# An antibody Fv against a bacterial acyl carrier protein

The binder covers a largely helical face of an acyl carrier protein from Pseudomonadota, together with an adjoining loop. This surface mixes acidic and basic side chains with exposed hydrophobic ones. All structures and binding effects described here come from computation, and none has been measured.

Target: MEFDKNAIKEICLRVIEMEEDEIGMDEEFRSFSHIDSLKALDLMTEIERHFQIKLPEKILREFETINGVIAAVERHVSAETMVS

Starting design: VH: DVQLQESGPSLVKPSQTLSLTCSVTGDSISSDGWSWIRKFPGNRLEYMGYVSAFGIAYYNPSLKSRISITRDTSKNQYYLDLNSVTTEDTATYYCANSRLDYWGQGTLVTVSA VL: DIVLTQSPATLSVTPGNSVSLSCRASQSIDKRLHWYQQKSHESPRLLIKYADILESGIPSRFSGSGSGTDFTLSINSVETEDFGMYFCQQSYGPDYTFGGGTKLEIK

The predicted pose of the binder on its target:
Amino acid sequence: MEFDKNAIKEICLRVIEMEEDEIGMDEEFRSFSHIDSLKALDLMTEIERHFQIKLPEKILREFETINGVIAAVERHVSAETMVS
Amino acid sequence: DVQLQESGPSLVKPSQTLSLTCSVTGDSISSDGWSWIRKFPGNRLEYMGYVSAFGIAYYNPSLKSRISITRDTSKNQYYLDLNSVTTEDTATYYCANSRLDYWGQGTLVTVSA
Amino acid sequence: DIVLTQSPATLSVTPGNSVSLSCRASQSIDKRLHWYQQKSHESPRLLIKYADILESGIPSRFSGSGSGTDFTLSINSVETEDFGMYFCQQSYGPDYTFGGGTKLEIK
């Protein structure tokens, strides 16, 4: 299965309500005052629905940048595959 | 700002396909996912499924063989098709966004011979 | 299949008094529990997200608490406009489910 990093990027941009040229892939979400903890919860939910997976709430600690989200989700998906 | 409005028949005969439209205004349907929920007589709510911002559908397993949720981004509408209905499908049908914070007004669909 | 059990089925209250409504999940769902109000002839209205986050535009007399399996919606000093149905809903997995509802009515 090819892991769709671009889908995660697009989900991030849509949930945080920003265009691609308004935020860098490693730019911290907390530097933008309109991005709050509710958007982080919504982001987790949207990713869960896209990949049809469950993410632990603790993963939110890693949702600091778009690349951080991609890496955290990729790690979680890899761990679930190894268990099954 | 986002508004949803259901439209479609109020009466459908058994074995037919129930087809509903949700018209969305105030935002593009490409910017969110969009759900169908129904409320049976007796106040029981059932989540039917959704179509994602990418056009990918997810269906409640209890309905999976009979349900289709699709969208038309050029019309800013999304659709419910429920095949082979019975009287047990009589309900008020709601469209809503993926997070369920915007809901349409609901439309009562009665399935009766 | 995650079952949400709401209690009581009906709760009678005099305006001005405070109430708590219960929602219990058949398994842990972390804080992925949301509360809705539905008045007669209206669509559901989101009140509380993720167990304890108040939706924008909802009066502060509403609050939520809980995590895991036991969740509570509290209404401080009930007003006449608050009577109606209340539903909990879980988003722990893709198969969203709703509780059976609690009817809040005037005593």

Residues are numbered sequentially along each chain, not by an antibody scheme. Binder residues carry the prefix VH or VL. Each variant is built on, and compared with, the best design so far, called the parent.

## 1. VH A53S and VL Y50L

With VH A53S and VL Y50L, predicted affinity falls sharply, and no reliable pose emerges. In the parent, VH A53 rests against target R14. VL Y50, in CDR-L2, packs against target L38 and L41 and hydrogen-bonds to D42, T45 and the L41 backbone. Leucine cannot supply those bonds, a likely cause, although the serine may contribute.

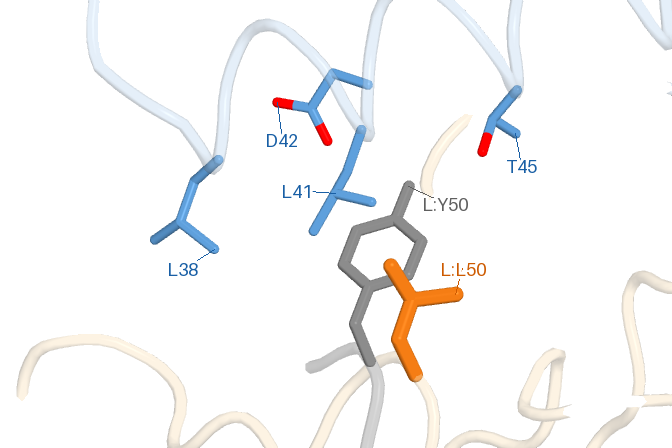
VL Y50L beside target L38, L41, D42 and T45, with the old side chain gray, the new one orange and target residues blue. The close-ups each come from a single predicted structure, whose polar contacts are dashed; the description keeps to bonds found in a majority of the models.

## 2. VH S98R

VH S98R underperforms badly in silico. The CDR-H3 serine hydrogen-bonds to target R49, whereas the arginine variant cannot be placed with confidence. A long cation beside R49 probably brings both repulsion and crowding.

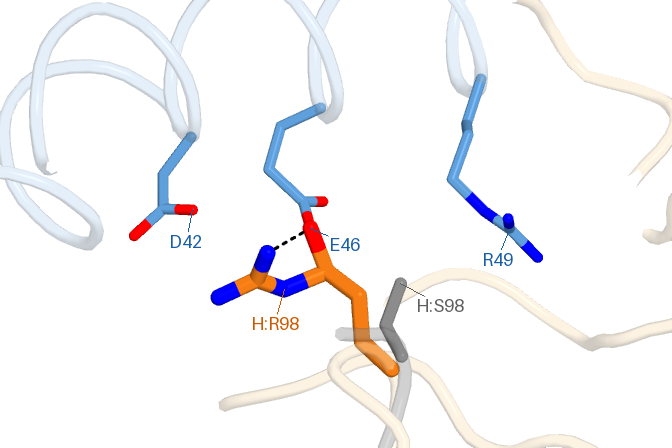
VH S98R with target D42, E46 and R49.

## 3. VH Y58D

VH Y58D is inferior by the score. The CDR-H2 tyrosine lies against Q52 in the target's loop, which the shorter aspartate only grazes. Loss of the ring's broad packing surface is the probable cost.

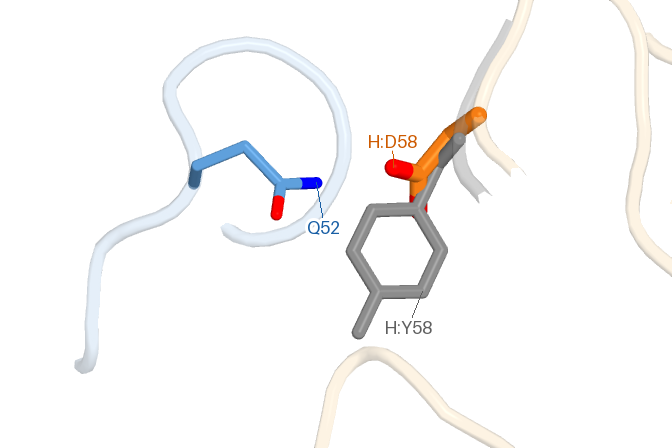
VH Y58D next to target Q52.

## 4. VH Y58D and VL Q27D

Pairing VH Y58D with VL Q27D also lowers predicted affinity. Here VH D58 packs and hydrogen-bonds with target Q52, and VH S98 gains a bond to target E46. VL position 27 has no lasting target contact in either form. The new polar contacts apparently do not compensate for the ring.

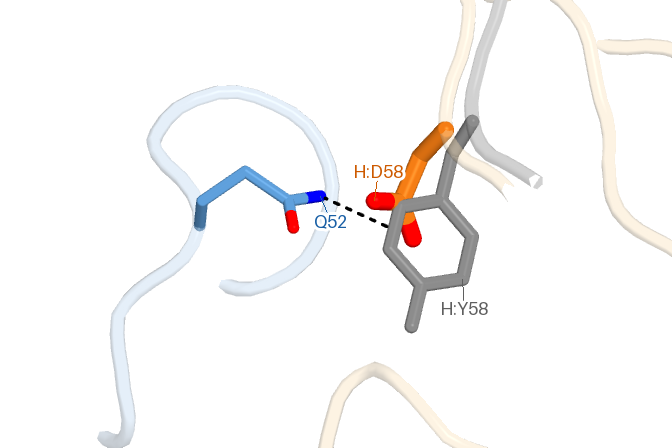
VH Y58D and target Q52.

## 5. VH S30G, VL D30G and VL R32F

The combination of VH S30G, VL D30G and VL R32F underperforms in silico, and its pose is uncertain. In the parent, VH S30 brushes target R14, and VL D30 sits near the like-charged target E57. VL R32, in CDR-L1, packs on target M44, forms a salt bridge with E48 and bonds to the L55 backbone. Phenylalanine cannot reproduce these polar contacts, though the glycines may also matter by loosening the loops.

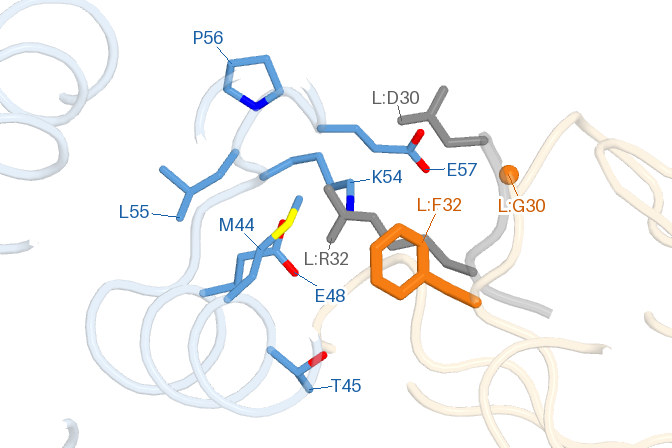
VL R32F and VL D30G with target M44, T45, E48, K54, L55, P56 and E57.

## 6. VH Y58W, VH S98E and VL Y92L

Predicted affinity rises with VH Y58W, VH S98E and VL Y92L. VH E98 replaces the serine's hydrogen bonding to target R49 with packing and a salt bridge, despite lying near the acidic target E46. VH W58 stays against target Q52, which gains a bond to the VH A57 backbone, and VL L92 keeps the packing on target K54. Charge pairing is a plausible benefit, but the changes are not separated. All three carry forward in the new parent.

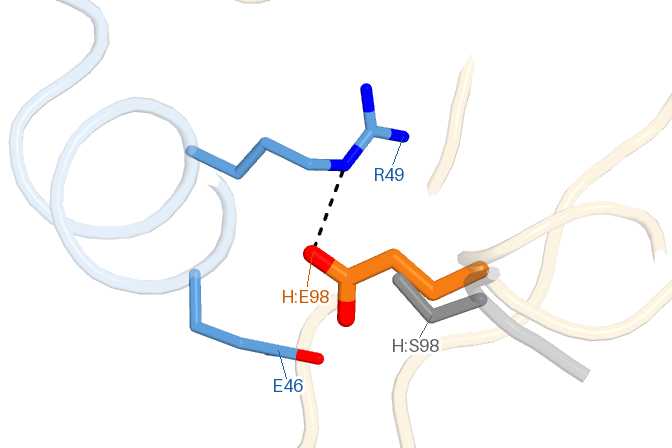
VH S98E with target E46 and R49.

## 7. VL L92W

By the score, VL L92W is inferior. Leucine and tryptophan both pack against target K54, so the contacts do not explain the loss. The indole may be too bulky for this CDR-L3 position.

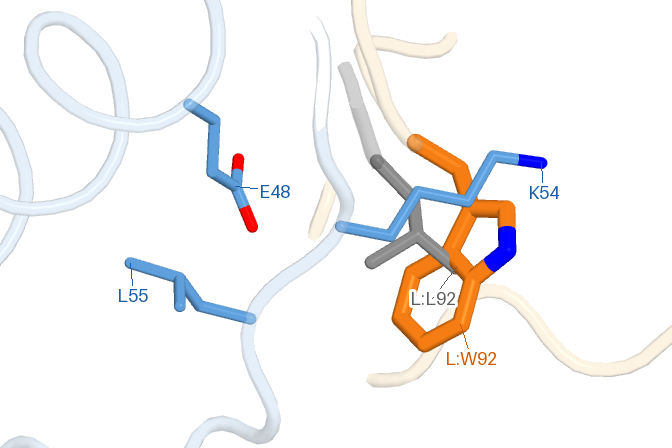
VL L92W near target E48, K54 and L55.

## 8. VH Y50Q and VH E98H

VH Y50Q with VH E98H causes a large fall in predicted affinity and yields no dependable pose. Both parent residues engage target R49: VH Y50, in CDR-H2, packs on it and bonds to its backbone, while VH E98 provides the salt bridge. Removing the ring and the charge together probably leaves R49 poorly held.

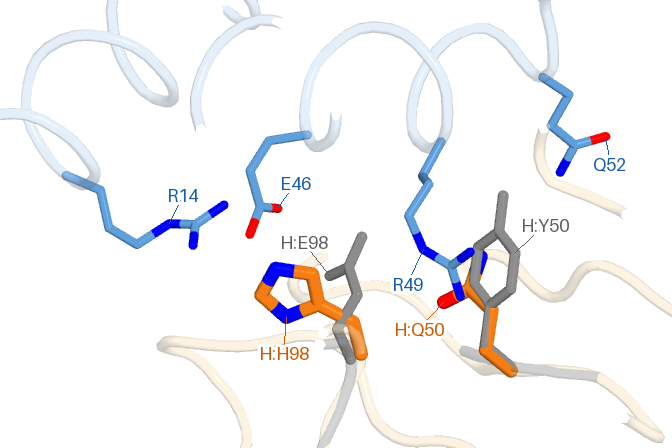
VH E98H and VH Y50Q laid onto the parent's pose, with target R14, E46, R49 and Q52.

## 9. VH R99H and VL P94S

The variant carrying VH R99H and VL P94S outperforms the parent in silico. In CDR-H3, VH R99 packs on target D42 and forms a salt bridge with E46, but lies near the positive R14. Histidine packs against target D42, T45 and E46 and hydrogen-bonds to E46, suggesting a closer fit without the repulsion. VL position 94 gives up packing on target Q52, while its backbone and that of VL G93 bond to target R49. Either change could be responsible, and both are kept.

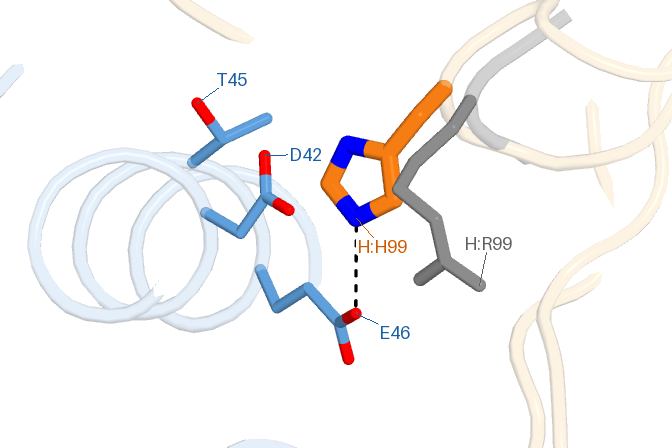
VH R99H against target D42, T45 and E46.

## 10. VH S31G, VL D30E and VL S94T

Predicted affinity is essentially unchanged by VH S31G, VL D30E and VL S94T. VL E30 adds packing on target P56 and a bond to the E57 backbone, though the like charges remain close. VL T94 packs on target Q52, but backbone bonds from VL positions 93 and 94 to the target disappear. VH position 31 only skims target R14 in either form. Gains and losses may cancel, and the parent is retained.

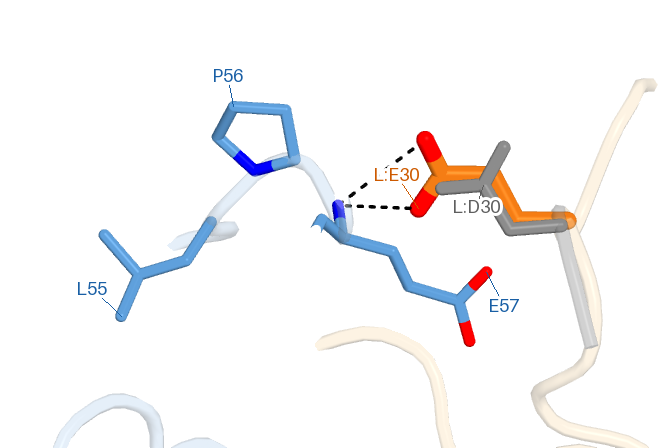
VL D30E with target L55, P56 and E57.

## 11. VL Y96W

VL Y96W is superior by the score and becomes the parent. The CDR-L3 tyrosine packs and hydrogen-bonds with target R49, whereas tryptophan packs against both T45 and R49. The VL G93 and VL S94 backbones lose their bonds to R49, and VH D32 no longer lies close to the like-charged target E46. Broader coverage of the helix by the indole appears to outweigh the lost hydrogen bonds.

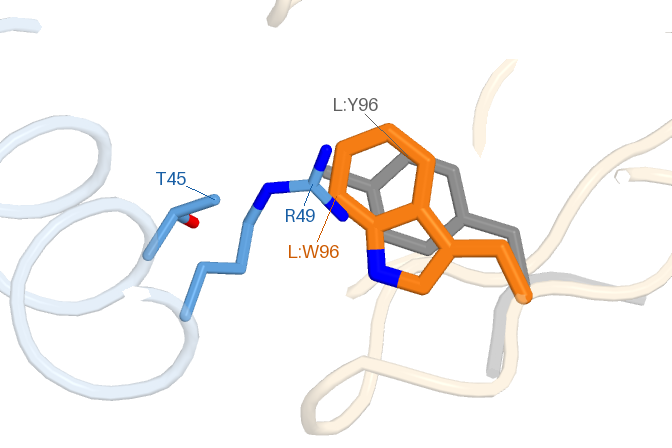
VL Y96W against target T45 and R49.

## 12. VH W58Y, VH E98S and VH H99R

Restoring starting residues through VH W58Y, VH E98S and VH H99R lowers predicted affinity. VH S98 offers target R49 a hydrogen bond in place of the salt bridge, and VH R99 makes only glancing contact with target D42. VH Y58 still packs on target Q52, but the VH A57 bond to Q52 and VL I53 packing on target L38 are lost. The reverted residues seem to fit less well as a group.

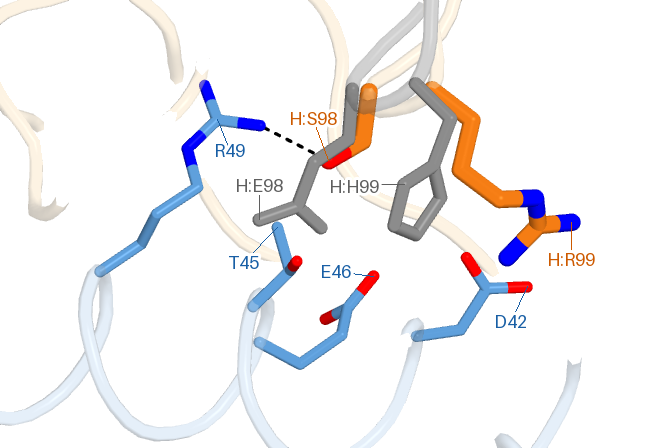
VH E98S and VH H99R with target D42, T45, E46 and R49.

## 13. VL D30Y

VL D30Y underperforms in silico. Tyrosine keeps the packing on target E57 and removes the like-charge pairing, so the contacts leave this result unexplained. Removing an apparent repulsion does not guarantee a better design.

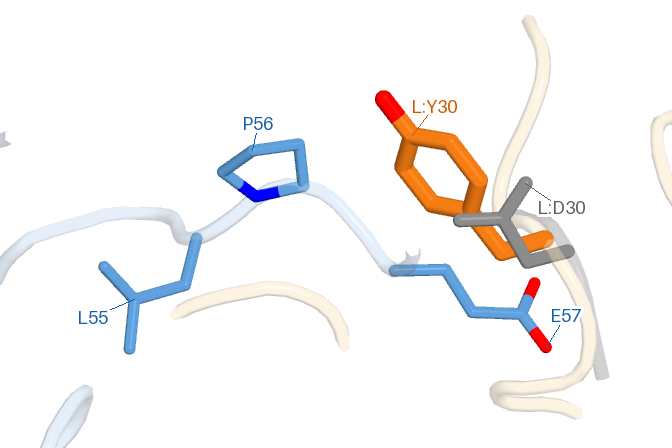
VL D30Y beside target L55, P56 and E57.

## 14. VH E98S, VH H99R and VL W96Y

Together, VH E98S, VH H99R and VL W96Y are inferior by the score. VH S98 and VL Y96 hydrogen-bond to target R49, but the salt bridge is gone, as is packing on target T45 from these positions. VH R99 scarcely reaches target D42 and E46, and VH D32 again approaches E46. Looser packing along this helix is a reasonable explanation.

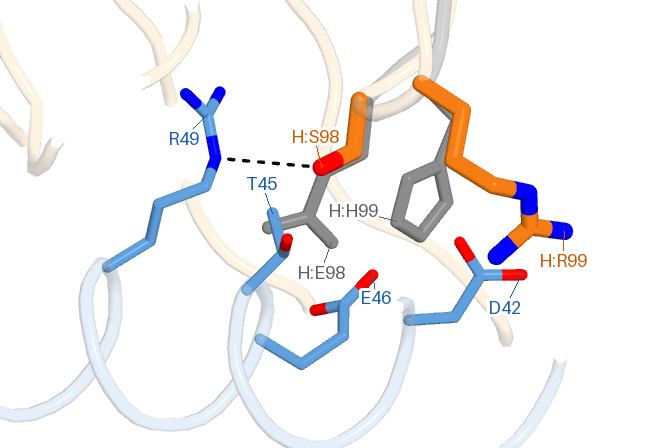
VH E98S and VH H99R alongside target D42, T45, E46 and R49.

## 15. VH I56Q, VH E98T and VL S91G

VH I56Q, VH E98T and VL S91G leave predicted affinity about level, and the parent stands. VH position 56 trades packing on target H50 for a hydrogen bond, while VL position 91 stays marginal to target E48. VH T98 has little contact with target E46 or R49, VH D32 nears E46, and VL I53 loses its packing on target L38. The salt bridge to R49 thus appears dispensable here, perhaps offset by the new bond or by removing the glutamate's charge from beside E46.

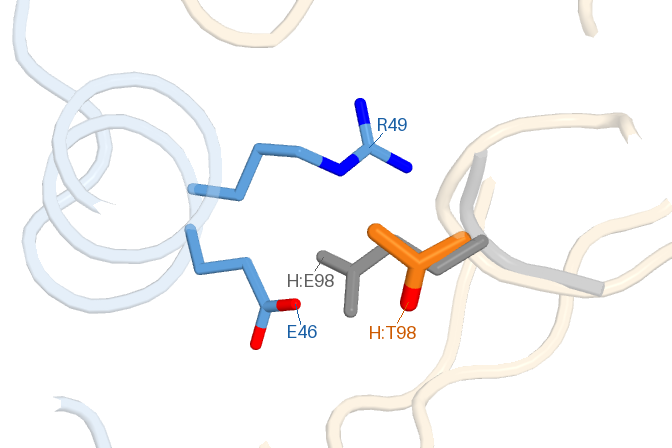
VH E98T with target E46 and R49.

## 16. VH S30M, VL R32Q and VL Y50W

Predicted affinity drops steeply with VH S30M, VL R32Q and VL Y50W, and no trustworthy pose is found. VH S30 has no stable target contact in the parent, so the VL changes are the likelier causes. Glutamine lacks the charge that pairs with target E48, and tryptophan lacks the hydroxyl suited to the polar patch at target D42 and T45.

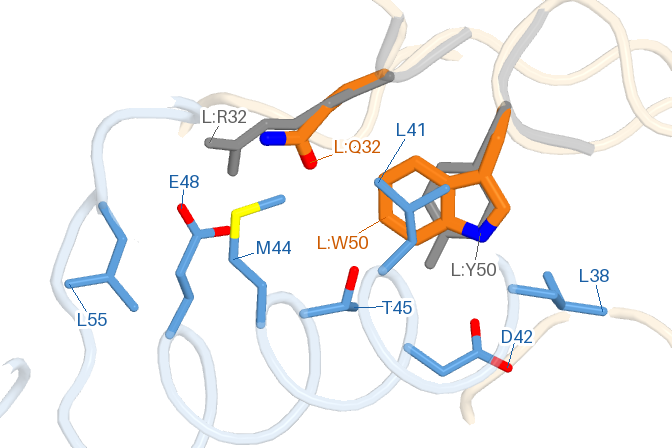
VL Y50W and VL R32Q laid onto the parent's pose, with target L38, L41, D42, M44, T45, E48 and L55.

## 17. VH Y50R and VL D30R

The variant with VH Y50R and VL D30R is far inferior by the score and lacks a credible pose. VL R30 could in principle pair with target E57, which the aspartate sits against. However, VH R50 substitutes a positive charge for the ring that packs on target R49, probably the more damaging change.

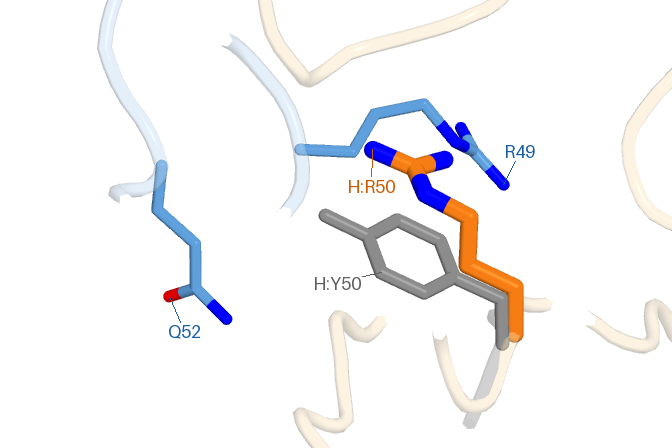
VH Y50R laid onto the parent's pose, with target R49 and Q52.

## 18. VL K49R, VL Y50K and VL S91T

In silico, VL K49R, VL Y50K and VL S91T underperform by a wide margin. The framework residue VL R49 and its neighbor VL K50 form salt bridges with target D42, but neither retains packing on L38. VL K50 still touches target L41 but lacks the tyrosine's hydrogen bonds, and VL position 91 remains peripheral to target E48. Charge pairing seems a poor substitute for the tyrosine's fit.

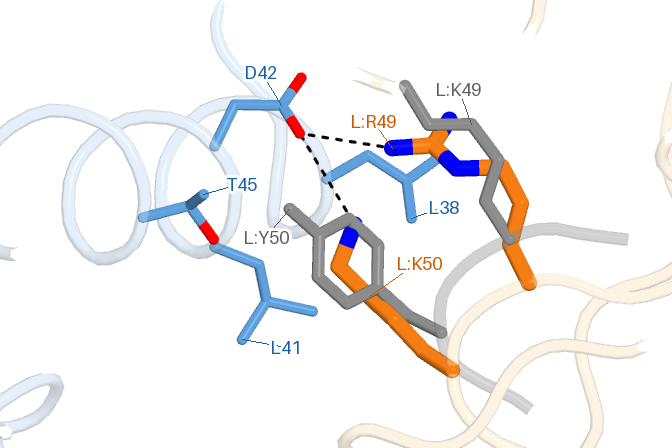
VL Y50K and VL K49R with target L38, L41, D42 and T45.

## The resulting design and the target's preferences

The best design overall is variant 11, which carries VH Y58W, S98E and R99H with VL Y92L, P94S and Y96W. It far outperforms the start in silico, and its interface is predicted with confidence.

Final design: VH: DVQLQESGPSLVKPSQTLSLTCSVTGDSISSDGWSWIRKFPGNRLEYMGYVSAFGIAWYNPSLKSRISITRDTSKNQYYLDLNSVTTEDTATYYCANEHLDYWGQGTLVTVSA VL: DIVLTQSPATLSVTPGNSVSLSCRASQSIDKRLHWYQQKSHESPRLLIKYADILESGIPSRFSGSGSGTDFTLSINSVETEDFGMYFCQQSLGSDWTFGGGTKLEIK

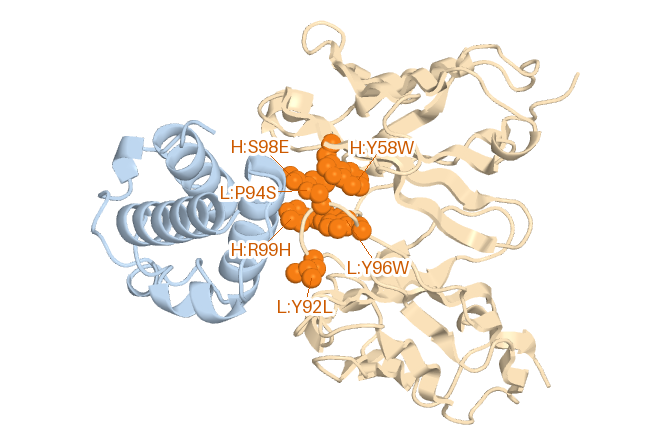
The whole final complex, with the target pale blue, the binder pale orange and side chains that differ from the start as orange spheres.

The predictions favor aromatic packing around target R49, from tyrosine at VH 50 and tryptophan at VL 96, with framework VH Y47 adding a hydrogen bond. Glutamate suits VH 98, although threonine is tolerated alongside other changes. Histidine at VH 99 fits the D42, T45 and E46 stretch of the target helix.

On one side, the favored design keeps VL Y50 for the mixed hydrophobic and polar patch at target L38, L41, D42 and T45, and VL R32 for target M44, E48 and L55. Every variant replacing either residue, or VH Y50, fares worse, though always with accompanying changes. Elsewhere, the models favor an aromatic ring at VH 58 against target Q52 and leucine at VL 92 against target K54. VH F54, never varied, covers target A7, E10, I11 and H50.

The predictions argue against arginine at VH 98 or VH 50, aspartate at VH 58, tryptophan at VL 92 and tyrosine at VL 30. They also caution against giving up a well-packed ring merely to gain a salt bridge or hydrogen bond.